A leucine near the end of a target helix is the landmark of this site, where helices meet a stretch of strands and arginines flank a largely nonpolar surface. The target is a YjbQ family protein from the bacterial candidate phyla, and the binder is a 69-residue minibinder. All structures and binding outcomes here are computational estimates, and none has been measured.

Target sequence: MRVYHASVTVRGEEHFEISDVTKSVSSAVHDSGIRQGIAVVNALHTTCALFVNEFQGALVDDLKALVTRLGHADAHLGNALLGRSIALGVRDGELVLGRFQSIIFAELDGPRQRELAVQVIGE

Starting binder sequence: SEDLRQLIGMTLARMRELEGIKAYYESQLGGPDPEFARIIIAQIETRLAELEVQLQMLVDAYEADEANQ

Backbone model:
């Protein structure tokens, strides 16, 4: 069993911003050479969020409405409620994701540069 | 492996943190905005369910790694 470590940097220019980080995480899986296992991704900061959902235009508006309802200054609650850690299967060297699923990073207290810890575990 | 033990530990610590936040909002059910508290509790329960799946994946990997030792 091998463990591969990588870091993904996400840079945002806005106070609230979402981005699709699927390609960056997939690149880490490819670089690991691991074909069967799991990929764990952790957001290393408590004022951002990391989760899997469809990445579409309406998602931005829905997330803004949710953050507004949580209270304007409470990025820590957004981190707790949206999540900051995901685990996905790795099969045949690829992330196991649903057809329309993306790995989404949300900046809740930007502009900031953030780090995601990627660990790929398997064979 | 040490990395798997650390990931399991991090997952458990995260679950404990969420249980604390849930408990706070449960105490707010008698307060001025019980509907907001219920919404927050439901979201936390969803996150906890996801972390339980993550924990099981990590434990399964840990046990597979130990069996090969």

That leucine is the target's L81, against which the binder's second helix rests I40, I44 and R47. Further along, the same helix lays Q54 and M57 on the target's strands. The binder's first helix runs from the strands, which it meets with D3, L4 and L7, to the target's A80 and R84. Each mutant is built on and compared with the reference, the best design so far, which initially is the starting binder.

The first mutant combines D to V at position 3, E to D at position 17 and I to Y at position 21, and in complex with the target it is predicted to have reduced affinity. The new valine still touches the target's V3, the aspartate keeps the salt bridge to its R84, and the tyrosine settles against its L77 and A80, which isoleucine only grazed. These contacts do not explain the decline.

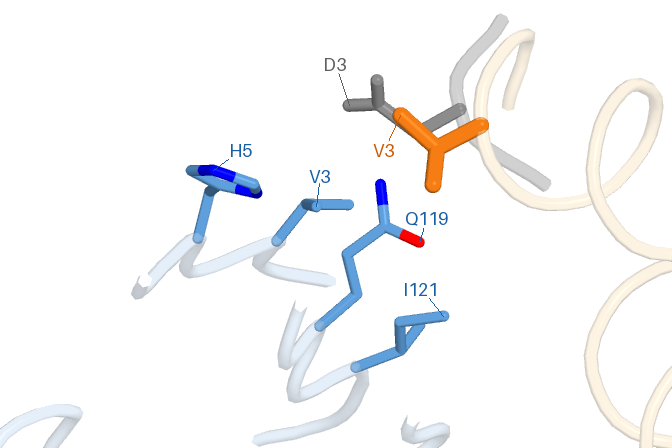
D to V at position 3 near target V3, H5, Q119 and I121, with the old side chain gray, the new one orange and target residues blue. Here and below, any dashes link polar atoms that lie close in one sampled model; a bond that most other predictions lack is treated as absent in the text.

The combination of E to R at position 17, I to L at position 40 and I to V at position 44 is worth a look, because it is predicted to impair binding. Arginine gives up the salt bridge and brings a positive charge toward the target's R84. Leucine adds the target's L70 to its contact with L81, but the shorter valine hardly reaches L81. Either loss could matter.

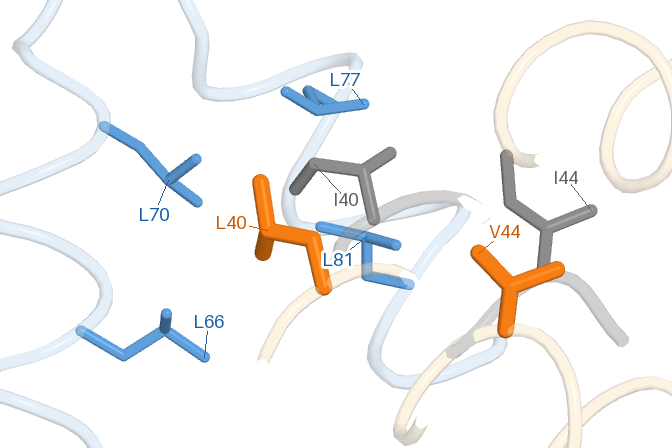
I to L at position 40 and I to V at position 44, with target L66, L70, L77 and L81.

Q to M at position 43 improves predicted binding. The glutamine, on the second helix, only brushed the target's L81, whereas methionine lies against both L66 and L81. A flexible, nonpolar side chain probably suits these leucines better than an amide that needs hydrogen-bonding partners. This mutant becomes the reference.

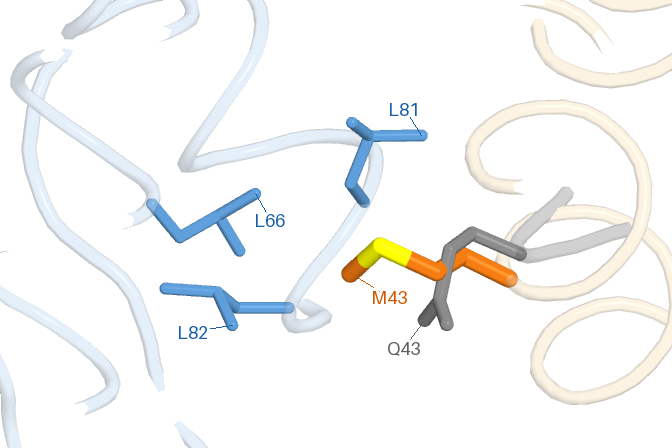
Q to M at position 43, with target L66, L81 and L82.

With E to R at position 17, F to D at position 36 and D to N at position 65 in place, the binder is predicted to underperform the reference. The salt bridge to the target's R84 goes again. The new aspartate pairs with the target's R69, but the binder's D33 loses its own bridge to that arginine, so one pairing merely replaces another. Asparagine keeps the contact with the target's M1.

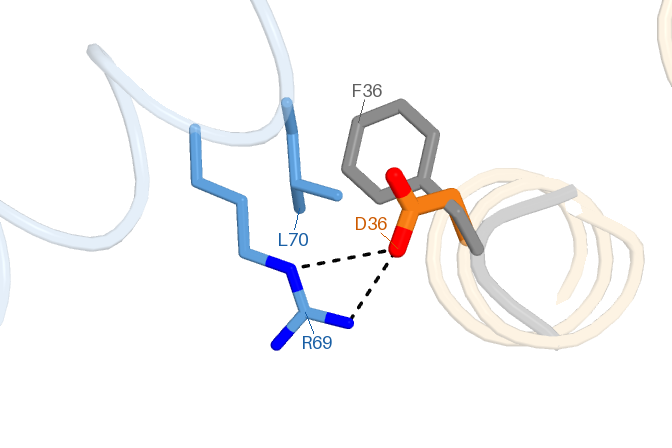
F to D at position 36, with target R69 and L70.

For A to D at position 13, the computed change in binding is essentially none. Neither side chain at this first-helix position makes a lasting contact with the target, which probably explains why the added charge is tolerated. The mutation is not kept.

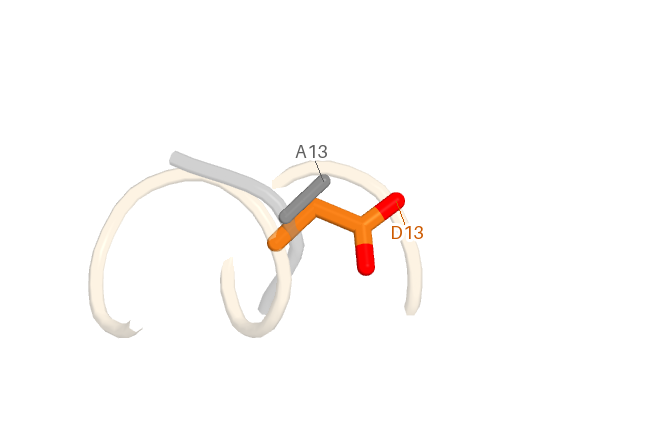
A to D at position 13, with no target residue near enough to be drawn.

Given R to E at position 14, F to L at position 36 and R to Q at position 47, predicted binding rises. The binder's R14 sat close to the target's R84, like charge against like. Glutamate removes that repulsion, still lies against R84 and hydrogen-bonds to the target's S85. Leucine keeps the contact with target R69 but gives up L70.

The glutamine at 47 hydrogen-bonds to the backbone of target L81 and L82, where arginine bonded only to L81. The last turn of a helix leaves carbonyls exposed, and an amide is a natural partner for them. Charge relief and backbone bonding are both plausible causes, but no mutation is isolated. All three pass into the new reference.

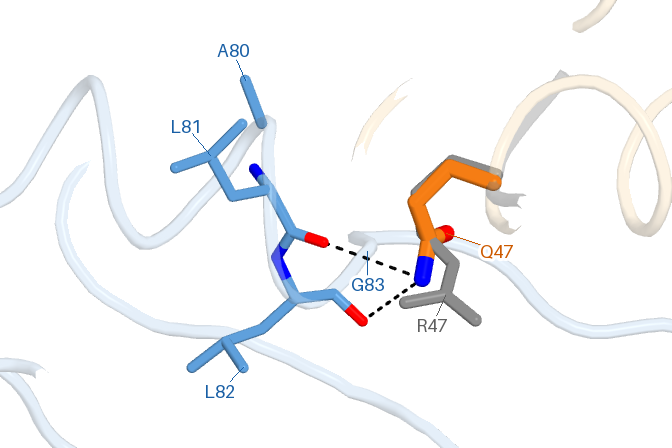
R to Q at position 47, with target A80, L81, L82 and G83.

The mutant with L to K at position 7, E to D at position 35 and M to I at position 43 is predicted to lose a great deal of affinity. It cannot be placed reliably on the target, so only the old contacts can guide us. Lysine puts a charge where leucine covered the target's V40 and Q119, and branched isoleucine may lack methionine's reach to its L66 and L81.

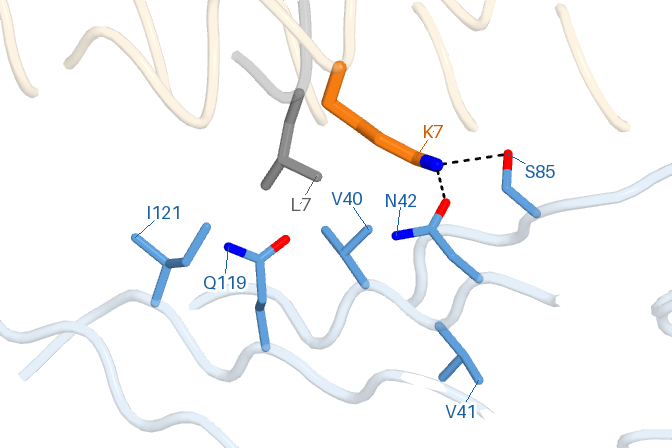
L to K at position 7, with target V40, N42, S85, Q119 and I121.

Taken alone, E to D at position 35 deserves a look, because it leaves predicted binding about where it was. Both acids only skim the target's R69. The previous collapse therefore more likely comes from position 7, position 43 or both. The reference keeps its glutamate.

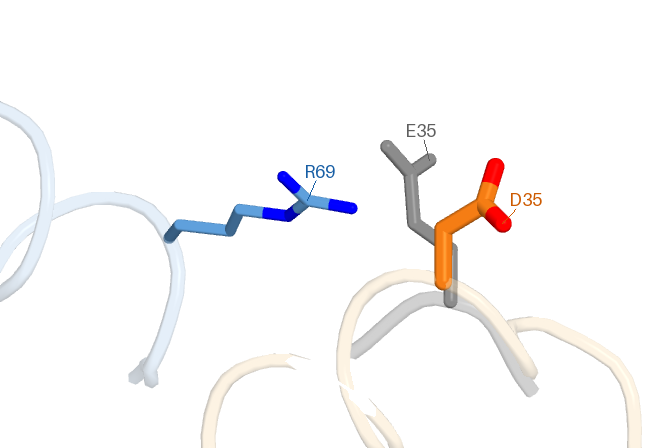
E to D at position 35, with target R69.

Together, L to W at position 18, I to R at position 40 and D to N at position 65 sharply weaken predicted binding. No dependable model of the complex emerges. In the reference, L18 rests on the target's A80 and I40 on its L70 and L81. A bulky ring at the former and a charge at the latter could each be disruptive.

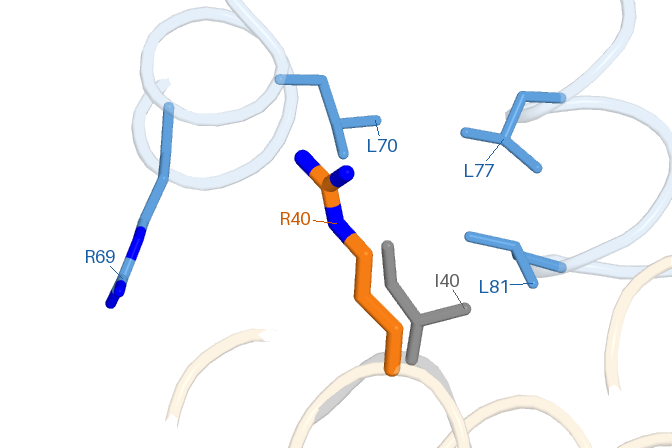
I to R at position 40, with the mutant laid onto the earlier design's pose beside target R69, L70, L77 and L81.

With E to I at position 17, the binder falls short of the reference in the prediction. Glutamate formed a salt bridge with the target's R84, while isoleucine finds no stable partner. The binder's E14 takes up a bridge to R84, but this apparently does not make up the loss.

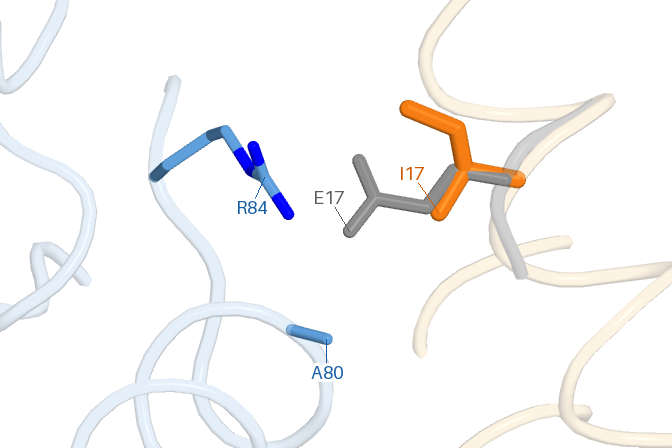
E to I at position 17, with target A80 and R84.

For L to F at position 18, the predicted change in binding is a large decrease. The binder's placement becomes uncertain, leaving no new contacts to read. Leucine sat on the target's A80, whose small side chain lets the helices approach closely, and an aromatic ring may not fit there. The earlier tryptophan mutant is consistent with that inference.

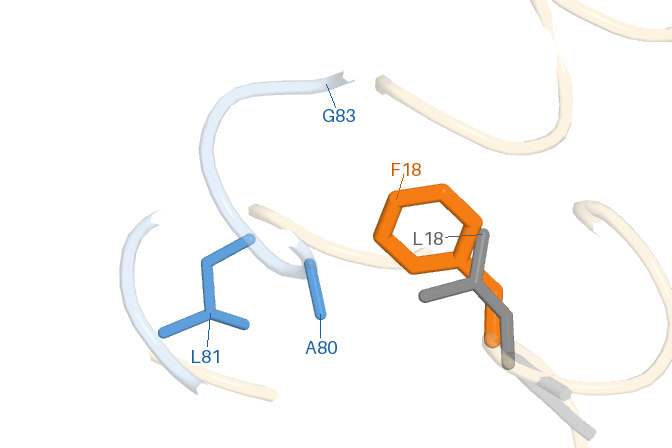
L to F at position 18, with target A80, L81 and G83.

Given Q to L at position 54, predicted binding drops steeply. Glutamine hydrogen-bonded to the target's S85 and to the backbone of its A87. Leucine touches target V40 and A87 but can form neither bond, and the binder's M57 loses contact with target L88. Covering a strand's polar groups without supplying partners is probably costly, even where the surroundings look hydrophobic.

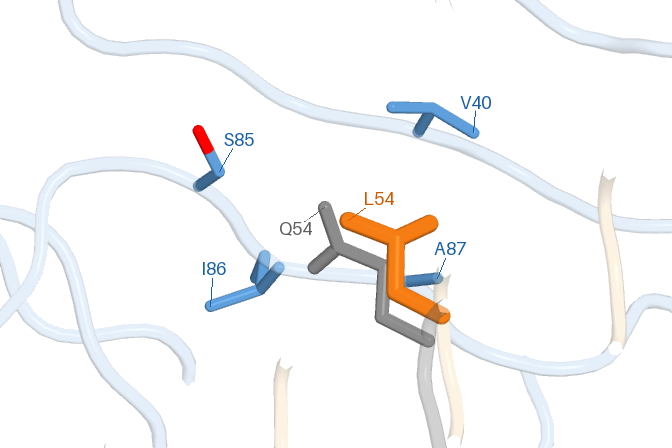
Q to L at position 54, with target V40, S85, I86 and A87.

Combining E to D at position 35, Q to H at position 47 and Q to I at position 54 gives a mutant with much lower predicted affinity. The aspartate still only skims the target's R69. Histidine bonds to the backbone of target A80 instead of L81 and L82, and isoleucine lies on target I86 and A87 without glutamine's hydrogen bonds. The binder's D3 also loses its bond to target H5. Position 54 is a reasonable suspect given the leucine result, though histidine may contribute.

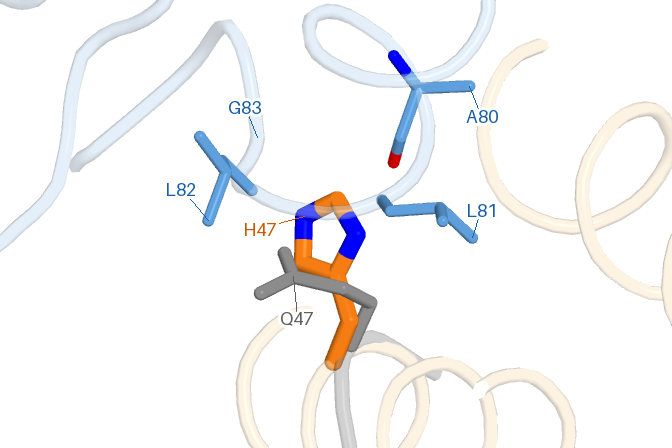
Q to H at position 47, with target A80, L81, L82 and G83.

Y to L at position 25 merits a look, because it is predicted to impair binding severely. The tyrosine only grazes the target's L77, and leucine makes no lasting contact. So small a difference does not explain so large an effect. The ring may help hold the binder's own helices in position, but that is conjecture.

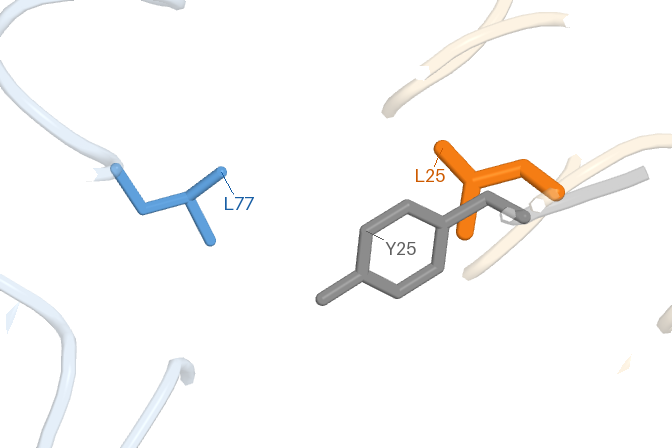
Y to L at position 25, with target L77.

E to T at position 17 weakens predicted binding. Threonine makes no lasting contact with the target, and the binder's E14 again picks up a salt bridge to target R84. Since a small polar residue fares as the nonpolar isoleucine does, polarity alone seems insufficient, and glutamate's charge and reach probably matter.

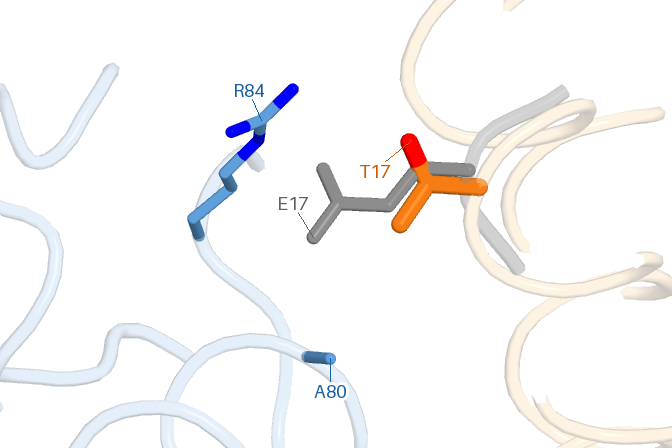
E to T at position 17, with target A80 and R84.

With M to H at position 43, the binder is expected to trail the reference. Histidine keeps the target's L81 and hydrogen-bonds to its backbone, but loses L66. Other contacts shift too: the binder's I21 gains target L77, while its L18 leaves target A80 and its D33 loses the bridge to target R69. Spanning both leucines appears more valuable than the added hydrogen bond.

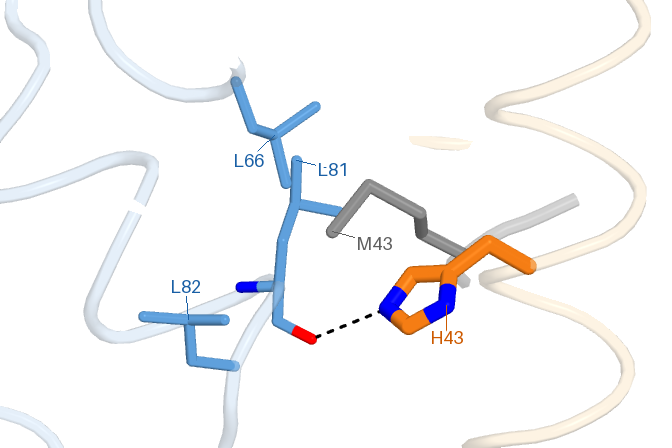
M to H at position 43, with target L66, L81 and L82.

For L to K at position 7, L to F at position 18 and L to E at position 36, the computed change in binding is a steep decrease. The complex cannot be modelled with confidence. These leucines rested on the target's V40 and Q119, its A80 and its R69, respectively. Phenylalanine at 18 has a similar effect by itself, so we learn little about the two new charges.

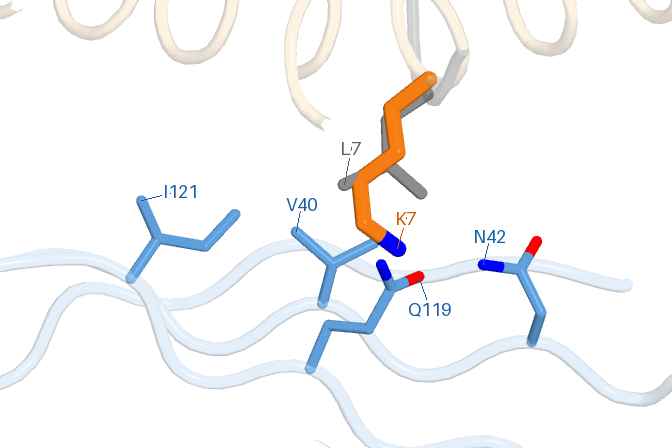
L to K at position 7, with the mutant laid onto the earlier design's pose beside target V40, N42, Q119 and I121.

Given E to D at position 14, E to K at position 35 and I to M at position 44, predicted binding falls. Aspartate forms a salt bridge with the target's R84 but lacks glutamate's hydrogen bond to S85. Lysine loses the faint contact with target R69, and methionine touches target A80 as well as L81. The cause cannot be assigned, but a new salt bridge is evidently no guarantee of a predicted gain.

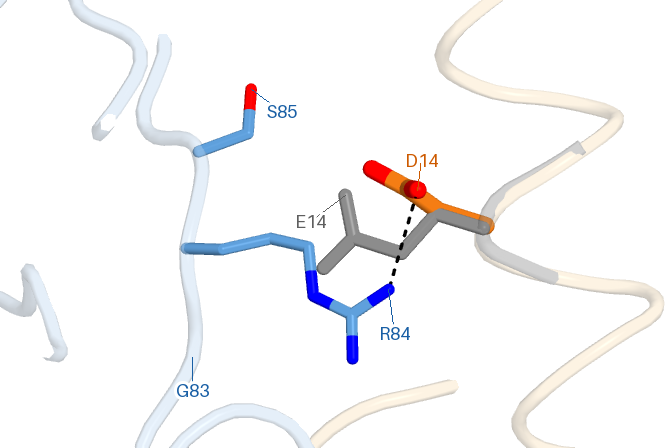
E to D at position 14, with target G83, R84 and S85.

The mutant with E to R at position 17, L to Q at position 18 and Y to K at position 25 has greatly reduced predicted affinity. Arginine hydrogen-bonds to the target's N79 but sits near the like-charged R84. Glutamine stays on target A80 and bonds to its backbone, while lysine loses the light contact with target L77. The binder's E14 trades its bond to target S85 for a bridge to R84. All three positions have proved sensitive individually, so each may contribute.

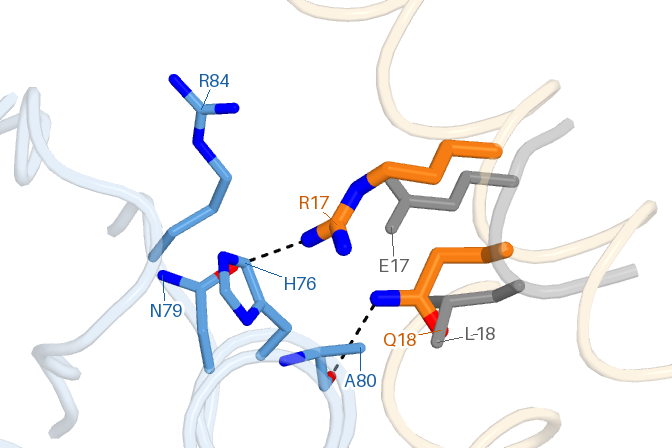
E to R at position 17 and L to Q at position 18, with target H76, N79, A80 and R84.

The best design overall is thus the reference carrying Q to M at position 43, R to E at position 14, F to L at position 36 and R to Q at position 47. It is predicted to bind far better than the starting binder, and its interface is modelled with confidence.

Final binder sequence: SEDLRQLIGMTLAEMRELEGIKAYYESQLGGPDPELARIIIAMIETQLAELEVQLQMLVDAYEADEANQ

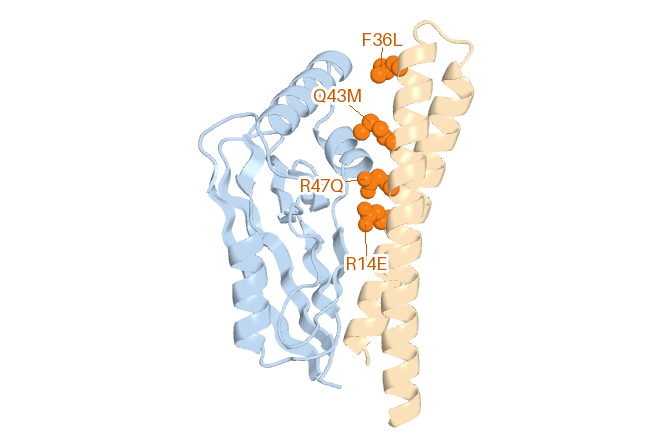
The whole final complex, with the target pale blue, the binder pale orange and the side chains that differ from the start shown as orange spheres.

On the target's helices, the predictions favor nonpolar cover for L66, L70 and L81, supplied by the binder's I40, I44 and especially M43, along with leucine at position 18 against target A80. Near the target's R84 they favor glutamate at binder position 17. The best design also has glutamate at 14, leucine at 36 and a backbone-bonding glutamine at 47, though these are supported only as a set. On the strands, the predictions favor glutamine at binder position 54 to hydrogen-bond with target S85 and A87, with the binder's L4, L7 and M57 providing nonpolar contacts nearby.

They argue against an aromatic ring at binder position 18, a nonpolar residue at 54, and replacing E17 or Y25. Less certainly, since these appear only in combinations, they argue against charges at 7 and 40 and a positive charge beside the target's R84. Binder positions 13 and 35 accept aspartate with little predicted change.